Student: The surface this nanobody covers is a mostly helical patch on a DUF982 domain-containing protein from Rhizobium, where leucines and alanines lie among polar and acidic side chains.

The target sequence is: MSDWTIPLHIRLPGQESPITVRGTGHAAALLAEKWPVTYGLAFENALASFAAVSEGELQADEAREAFIDAADAAGVRWSSEGEY

The starting binder is: EVQLVESGGGLVQAGGSLRLFCAASGFTFSYYTMAWLRQAPGKRREWVADINPGGNTNYADSVKDRFTISRDNAKNTVSLQMNSLKPEDTAIYFCARGRYPSIGGVTYGEDDVRYWGQGTQVTVSS

Folding the sequences together gives this model.
């Protein structure tokens, strides 16, 4: 599993409860299945970064930063600390 | 962990040239956009140039055609060749890294870079 050192908590549009994302695999599933925006450079860069992790070319924590960029571009709130 | 170490600054006369270097470590260098920023006395830090993983470059209008950014992925270095220097180029120059990997053609804004080093002083005398 390509777990992140520090999990990320996100709030998808229309959902009151945050989702805890612990790694690249879960992040990839969210982008594929639940993301509010499925186009754009940040979205595509996040997917490419996850693929690079699976190929052993990028560290999982580096892909976490690309996921955060995709969240910012899609208007998905996130935090890395203390939220339920 | 992430380290960016700038060097090559100094005192140079107007019209002269100088080459800055940045040694990078602690991340997968070839996957990141790299940049140079500068800060003159009493002014805000400003973006100077950047270069993406594919080698495409962008420059601030004030330095276009005088400065050249380049990278060496084998050595994990970025450099800035500065020609035709002017007194207004006097500043501390900082090497910066894109906030996130840029595997595709992602474009960074000025707030999307991070710096870790102390910078290198460039002083252009008239």
């Amino acid at each position: 599993m390509s777990d992140w050192t520090i999990p990320l908590h996100i709030r998808l549009p229309g959902q009151e409860s945050p989702i805890t994302v612990r790694g690249t695999g879960h992040a990839a599933a969210l982008l594929a299945e639940k993301w509010p925006v499925t186009y754009g450079l940040a979205f595509e860069n996040a997917l490419a970064s996850f693929a690079a992790v699976s190929e052993g070319e990028l560290q999982a924590d580096e892909a976490r930063e690309a996921f955060i960029d995709a969240a910012d571009a899609a208007g998905v709130r996130w935090s890395s600390e203390g939220e339920y | 962990e992430v380290q960016l170490v700038e060097s090559g600054g100094g005192l140079v006369q107007a019209g002269g040239s100088l080459r800055l270097f940045c040694a990078a470590s602690g991340f997968t260098f070839s996957y990141y956009t790299m940049a140079w920023l500068r800060q003159a006395p009493g002014k805000r830090r400003e973006w100077v140039a950047d270069i993406n993983p594919g080698g495409n470059t962008n420059y601030a209008d004030s330095v276009k055609d005088r400065f050249t950014i380049s990278r060496d992925n084998a050595k994990n270095t970025v450099s800035l060749q500065m020609n035709s220097l002017k007194p207004e180029d006097t500043a501390i120059y900082f090497c910066a890294r894109g906030r996130y990997p840029s595997i595709g053609g992602v474009t960074y804004g000025e707030d999307d870079v991070r710096y870790w080093g102390q910078g290198t002083q460039v002083t252009v005398s008239s």

How do they meet, numbering each chain sequentially rather than by an antibody scheme?

Tutor: The structures here are modeled, so every effect on binding is a prediction, not a measurement. In the binder's CDR1, T28 and Y32 hydrogen-bond to target E62, and Y31 to target E57. In CDR3, R99 forms a salt bridge with target D72, Y100 rests on target E65 and D69, and P101, I103 and G104 make backbone hydrogen bonds to target N45.

Student: Call the best design so far the incumbent, beginning with this one. What does S102F/I103Y in CDR3 do?

Tutor: It scores below the incumbent. Binder S102 only grazes target N45, but I103 lies against target A48 and S49. With two aromatic replacements, the binder has no reliable placement. The rings may be too bulky for the loop as it sits.

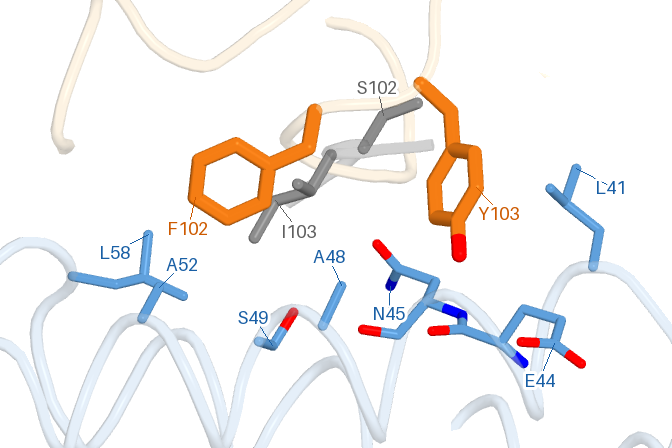
S102F/I103Y near target N45, A48 and S49, with old side chains gray, new ones orange and target residues blue. These views use one predicted model apiece and draw its polar contacts as dashes; the discussion ignores those that don't recur across predictions.

Student: And I103Y alone?

Tutor: Predicted binding is greatly reduced. Isoleucine fits against the small target residues A48 and S49, whereas the tyrosine design finds no convincing pose. The ring probably suits this loop arrangement poorly, and since the drop is larger without S102F, that mutation may soften it.

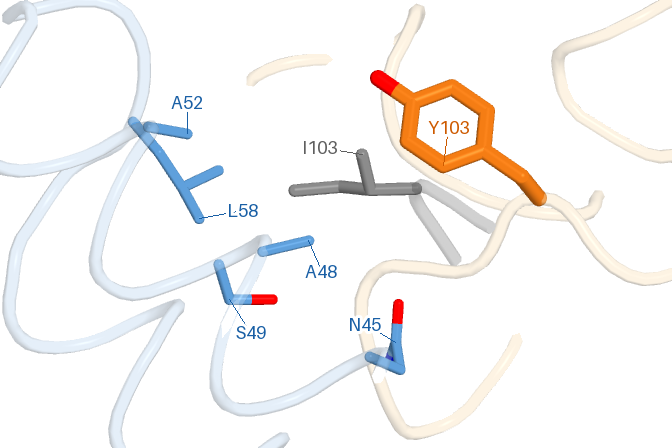
I103Y laid onto the incumbent's pose, beside target A48, S49 and A52.

Student: What about P101N/G105N?

Tutor: That design ranks lower. Binder P101 packs against target L58 and E62, while G105 just brushes target L41. The new contacts are uncertain. Losing proline's nonpolar ring or glycine's backbone freedom could each unsettle the loop.

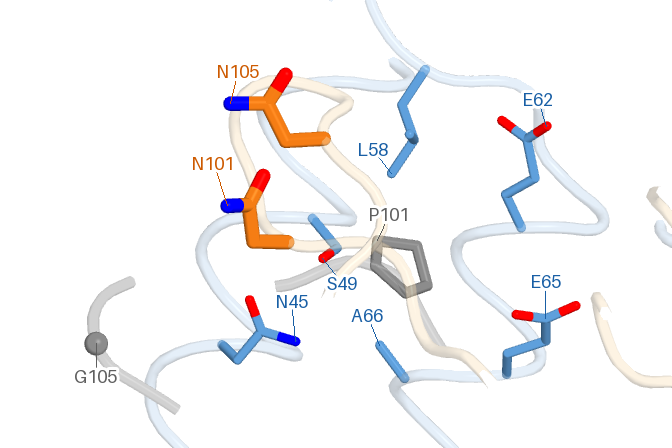
P101N/G105N with target N45, L58 and E62.

Student: How does R99L/G104L fare?

Tutor: It is predicted to bind much more weakly, with no dependable pose. Leucine cannot replace the salt bridge from binder R99 to target D72, and a side chain at 104 might disturb the backbone bond to target N45. Either could be responsible.

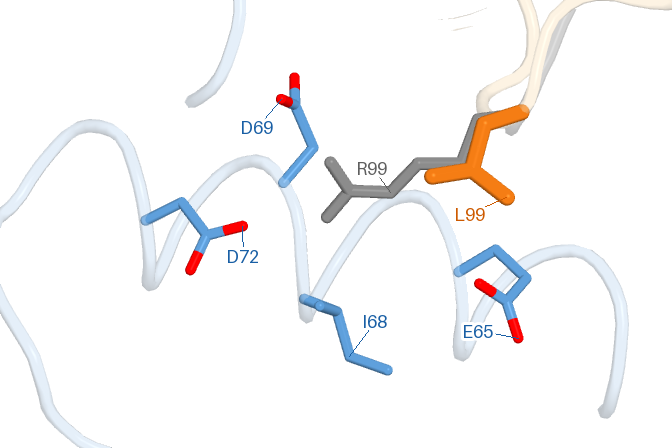
R99L laid onto the incumbent's pose, near target D69 and D72.

Student: Suppose the only mutation is R99H.

Tutor: It scores far below the incumbent, and its placement is unresolved. Histidine is shorter than arginine and mostly neutral, so it is probably a poor partner for target D72 on this acidic stretch.

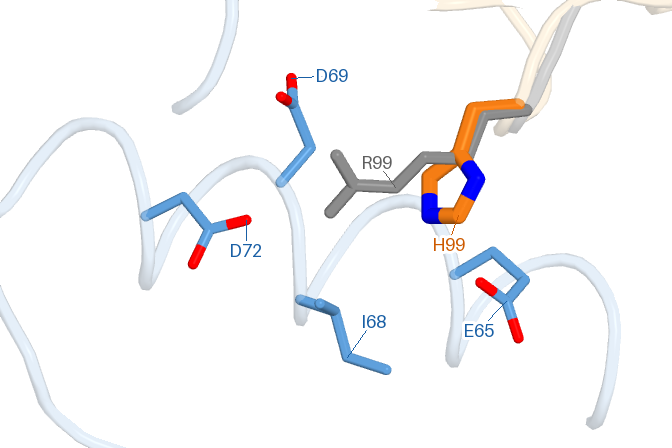
R99H overlaid on the incumbent's pose, with target E65, D69 and D72.

Student: What happens with P101I/I103Y?

Tutor: It is predicted to bind more tightly and becomes the incumbent. The pose shifts: binder I101 keeps the backbone bond to target N45 and takes over packing on target A48, while Y103 has no lasting contact. Binder R97 gains a salt bridge to target E65, R99 switches from target D72 to D69, and Y100 moves from target E65 and D69 to L41 and N45. Since I103Y alone does badly, P101I makes the difference in this pairing, perhaps by letting the loop settle with tyrosine out of the way.

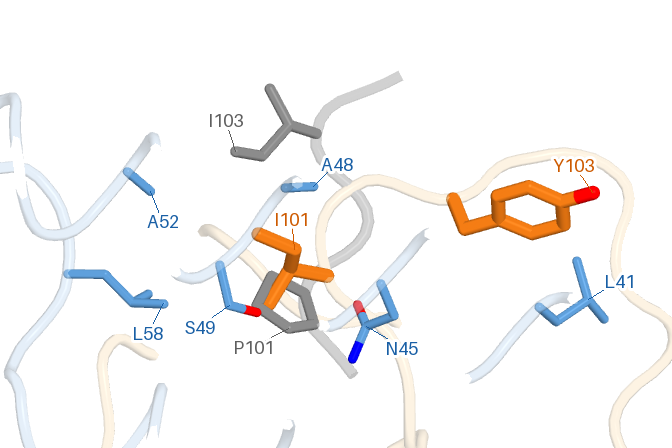
P101I/I103Y with the old binder laid onto the new pose, near target N45, A48 and L58.

Student: Building on that, what does Y32H/I101H give?

Tutor: A much lower rank, and no trustworthy pose. The mutations touch both binder Y32's hydrogen bond to target E62 and I101's packing on target A48. Histidine may be too short for the first job and too polar for the second, but this design cannot separate them.

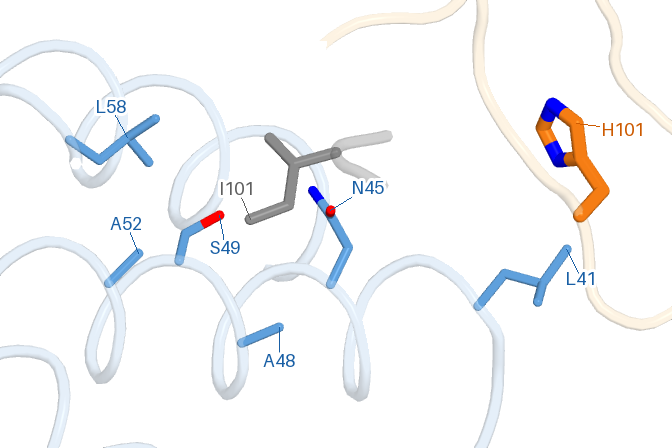
I101H placed on the incumbent's pose, beside target N45, A48 and S49.

Student: And R99K/Y100G?

Tutor: Predicted binding falls sharply. In the incumbent, R99 pairs with target D69 and Y100 covers target L41 and N45; the variant cannot be placed with confidence. Lysine keeps the charge but offers fewer hydrogen bonds, and glycine removes the whole ring. Keeping a positive charge is not enough here.

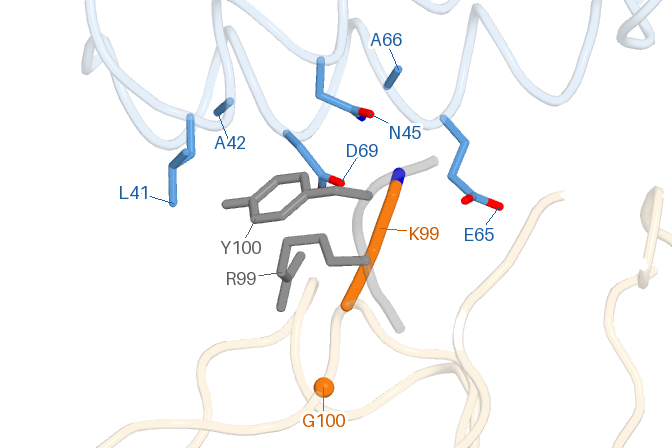
R99K/Y100G laid onto the incumbent's pose, with target L41, N45 and D69.

Student: What does R99H do in this background?

Tutor: Again the design ranks far lower. Arginine's partner is now target D69, and histidine once more leaves the pose undefined. The same result in two backgrounds suggests that binder position 99 needs a long, positively charged side chain.

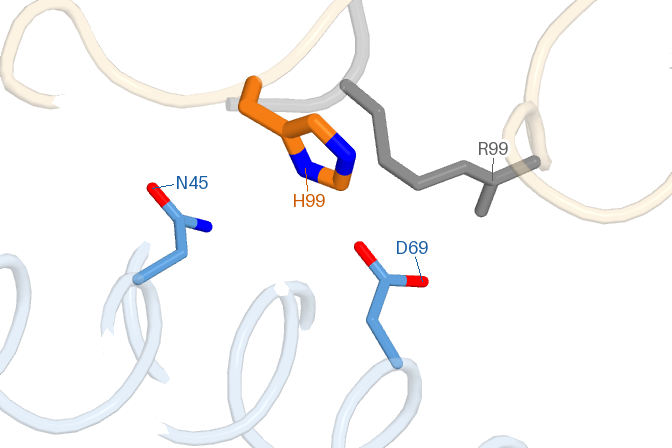
R99H with target N45 and D69.

Student: How about Y108F, further along CDR3?

Tutor: Predicted binding is improved, and the mutation is carried forward. It removes a hydroxyl, but neither tyrosine nor phenylalanine makes a steady contact with the target, so the contacts do not explain the gain.

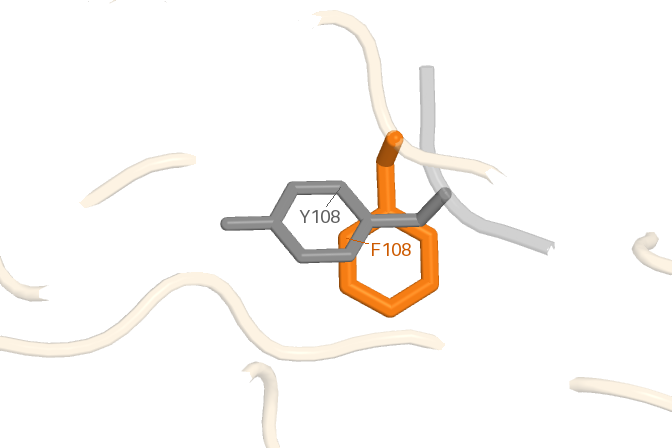
Y108F, with no target residue close enough to be drawn.

Student: What about Y32H by itself?

Tutor: It scores far below the new incumbent. Binder H32 still hydrogen-bonds to target E62, yet over in CDR3, I101 loses its packing on target S49. Perhaps making that bond with a shorter side chain subtly changes how the binder sits. A retained hydrogen bond does not make two residues equivalent.

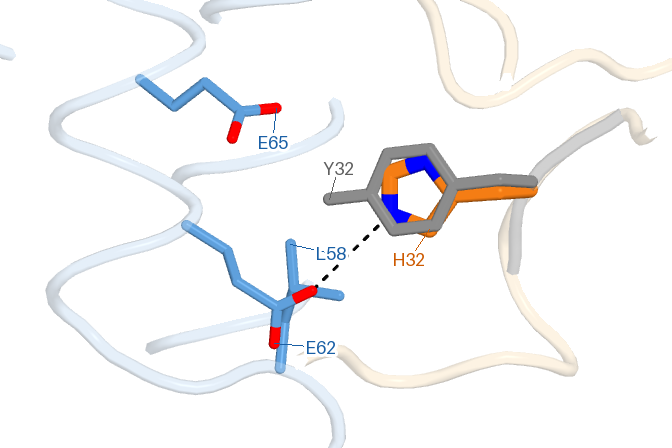
Y32H beside target L58, E62 and E65.

Student: And I101A/Y103V?

Tutor: This one is predicted to bind far more weakly, and no clear pose emerges. Binder I101 packs against target A48 and S49, while Y103 has no stable partner. Alanine may leave that surface underfilled, although an effect of valine on loop shape is also possible.

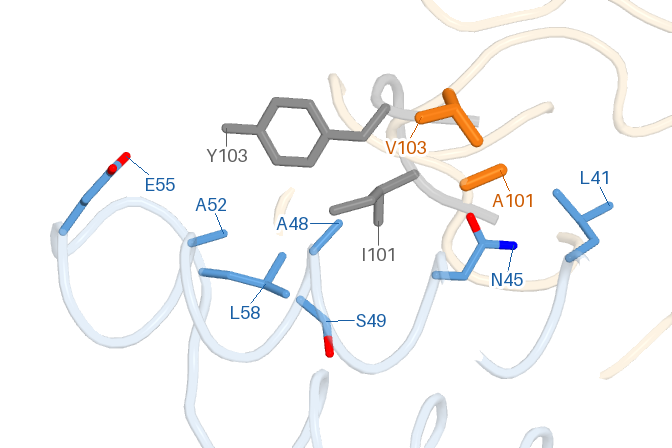
I101A/Y103V near target A48, S49 and L58.

Student: What comes of S102L/V106Y?

Tutor: It ranks higher and becomes the incumbent. Where serine has no steady contact, binder L102 packs against target L41, E44, N45 and A48 and adds a backbone bond to N45. Binder Y106 rests on target L41, as valine does, and I101 now reaches target L58. Fuller burial of the helix face plausibly helps, but the credit belongs to the pair.

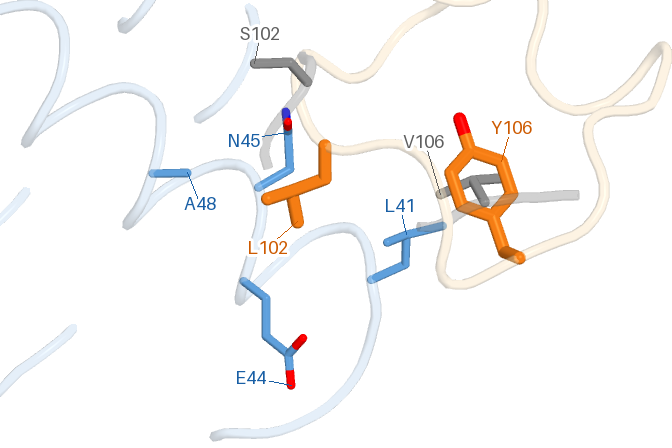
S102L/V106Y with target L41, E44, N45 and A48.

Student: How does R97Y/Y100F compare?

Tutor: Predicted binding is greatly reduced. Binder F100 keeps tyrosine's packing on target L41, A42 and N45, but Y97 loses the salt bridge to target E65. Binder I101 also lets go of target L58, and L102 loses its backbone bond to target N45 and its contact with A48. The missing charge is a likely cause, though the missing hydroxyl at 100 could contribute.

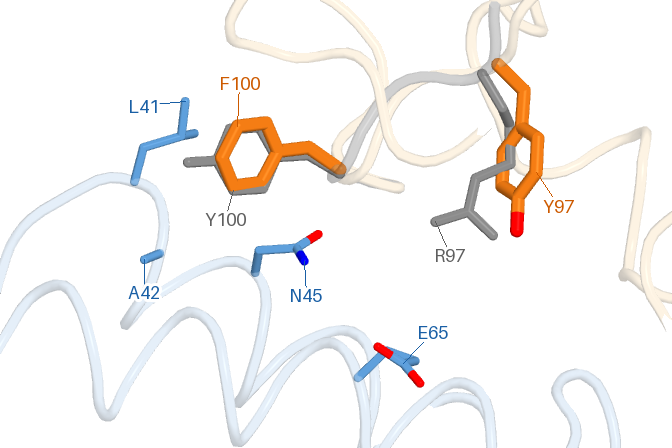
R97Y/Y100F with target L41, A42, N45 and E65.

Student: And Y100I/Y106F?

Tutor: It ranks far lower. The pose shifts, with binder I100 moving to target L58, E62 and A66, and F106 spreading over the target L41, A42 and N45 patch that Y100 vacates. Other packing appears too, but binder Y31 loses its hydrogen bond to target E57, and a backbone bond to target N45 passes from binder 101 to 100. The new contacts apparently do not repay the rearrangement.

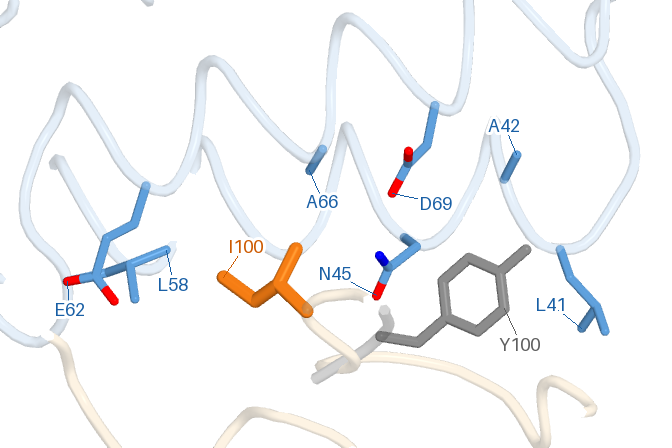
Y100I among target L41, N45, L58, E62 and A66.

Student: What does Y32F/Y106G do?

Tutor: It scores far below the incumbent. Lacking the hydroxyl, binder F32 cannot hydrogen-bond to target E62 and only skims the surface. G106 gives up the packing on target L41, and binder R114 stops packing against target D69.

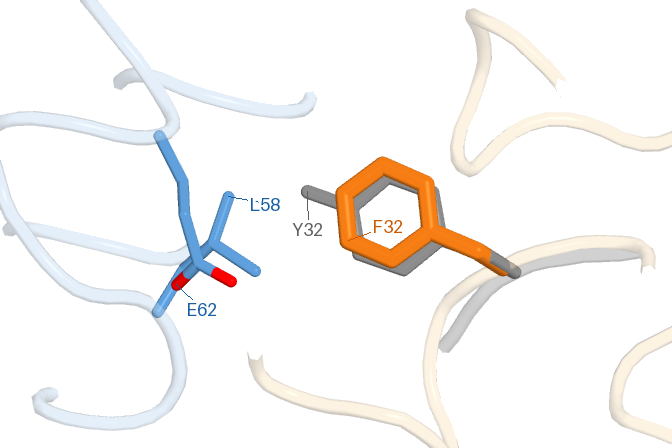
Y32F beside target L58 and E62.

Student: And Y106G on its own?

Tutor: Predicted binding is reduced, though less severely. The same packing is lost, from binder 106 on target L41 and from R114 on target D69, which suggests that a side chain covering L41 is useful. The steeper drop with Y32F added points to a separate contribution from the binder's Y32 hydroxyl.

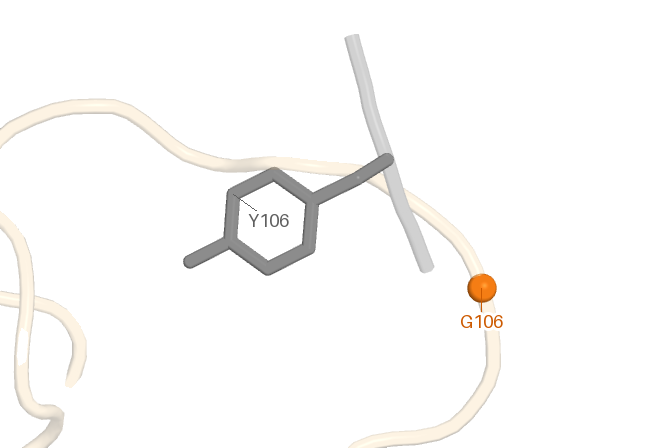
Y106G with the old binder laid onto the new pose and no target residue near enough to draw.

Student: What about T28S/I101L?

Tutor: The design is predicted to bind much more weakly. Binder S28 keeps both hydrogen bonds to target E62 but, without threonine's methyl, no longer packs on target L58. L101 retains target S49 and L58 while losing A48. Binder Y31 also loses its bond to target E57, and L102 its packing on target L41 and backbone bond to N45. Both mutations remove branching next to the backbone, so shape may matter at either site.

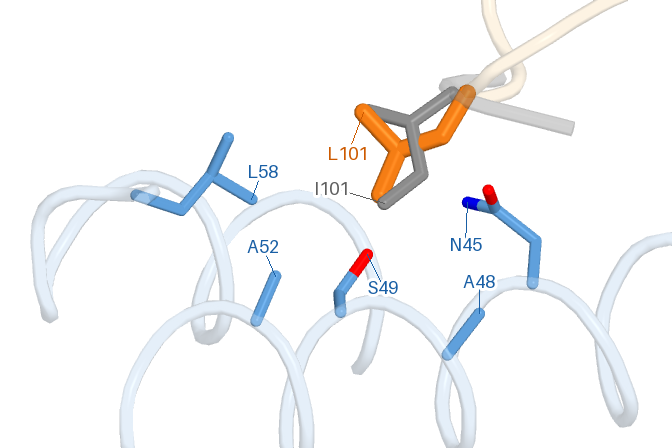
I101L near target N45, A48, S49 and L58.

Student: How does L102G/Y106G fare?

Tutor: It ranks lower. Neither glycine holds a contact, so binder 102 loses its packing along the target helix and its bond to target N45, and 106 leaves target L41. Yet the drop is broadly like that of Y106G alone, so L102's many contacts do not establish how much it contributes.

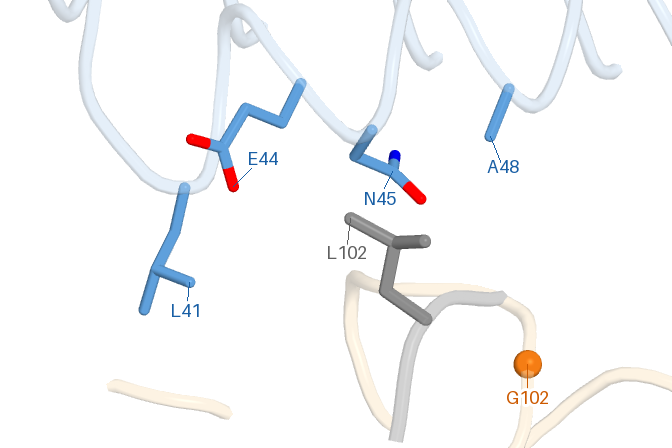
L102G with target L41, E44, N45 and A48.

Student: Which design is best overall?

Tutor: The one carrying P101I/S102L/I103Y/V106Y/Y108F. It is predicted to bind far more tightly than the start, and its interface is modeled with confidence.

Its sequence is: EVQLVESGGGLVQAGGSLRLFCAASGFTFSYYTMAWLRQAPGKRREWVADINPGGNTNYADSVKDRFTISRDNAKNTVSLQMNSLKPEDTAIYFCARGRYILYGGYTFGEDDVRYWGQGTQVTVSS

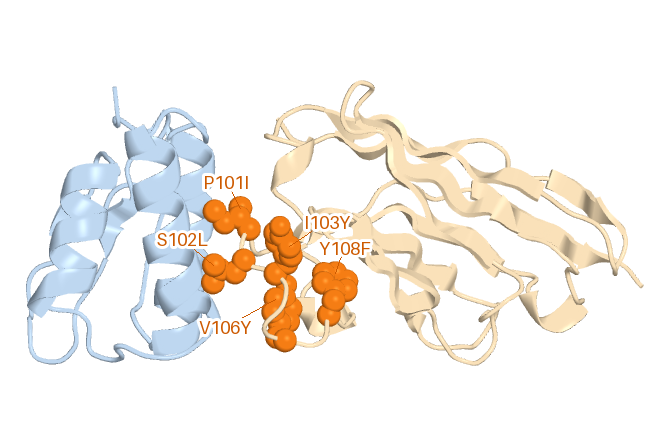
The whole final complex, with the target pale blue, the binder pale orange and side chains that differ from the start as orange spheres.

Student: So what does this target want from a binder?

Tutor: The predictions favor nonpolar and aromatic packing around target N45, with backbone hydrogen bonds to N45 itself. Binder Y100 covers target L41 and A42, I101 fits against target A48, S49 and L58, and L102 and Y106 add cover over target L41. Binder Y103 and F108 have no steady contacts, and the preference for F108 remains unexplained.

Along the acidic helix, they favor arginines: binder R97 pairs with target E65, R99 with D69, and R114 with both, while binder Y115 hydrogen-bonds to E65. In CDR1, they favor hydroxyl-bearing side chains, with T28 and Y32 bonding to target E62 and Y31 to target E57. The roles of binder Y31, R114 and Y115 rest on modeled contacts alone.

They disfavor replacing the arginines at binder 97 and 99, swapping Y32 for histidine or phenylalanine, and trimming the packing residues to glycine or alanine, though several of these lessons come from paired mutations. Even conservative swaps deserve caution, and each mutation needs judging in its own loop: I103Y scores poorly alone, yet belongs to a higher-ranking design alongside P101I.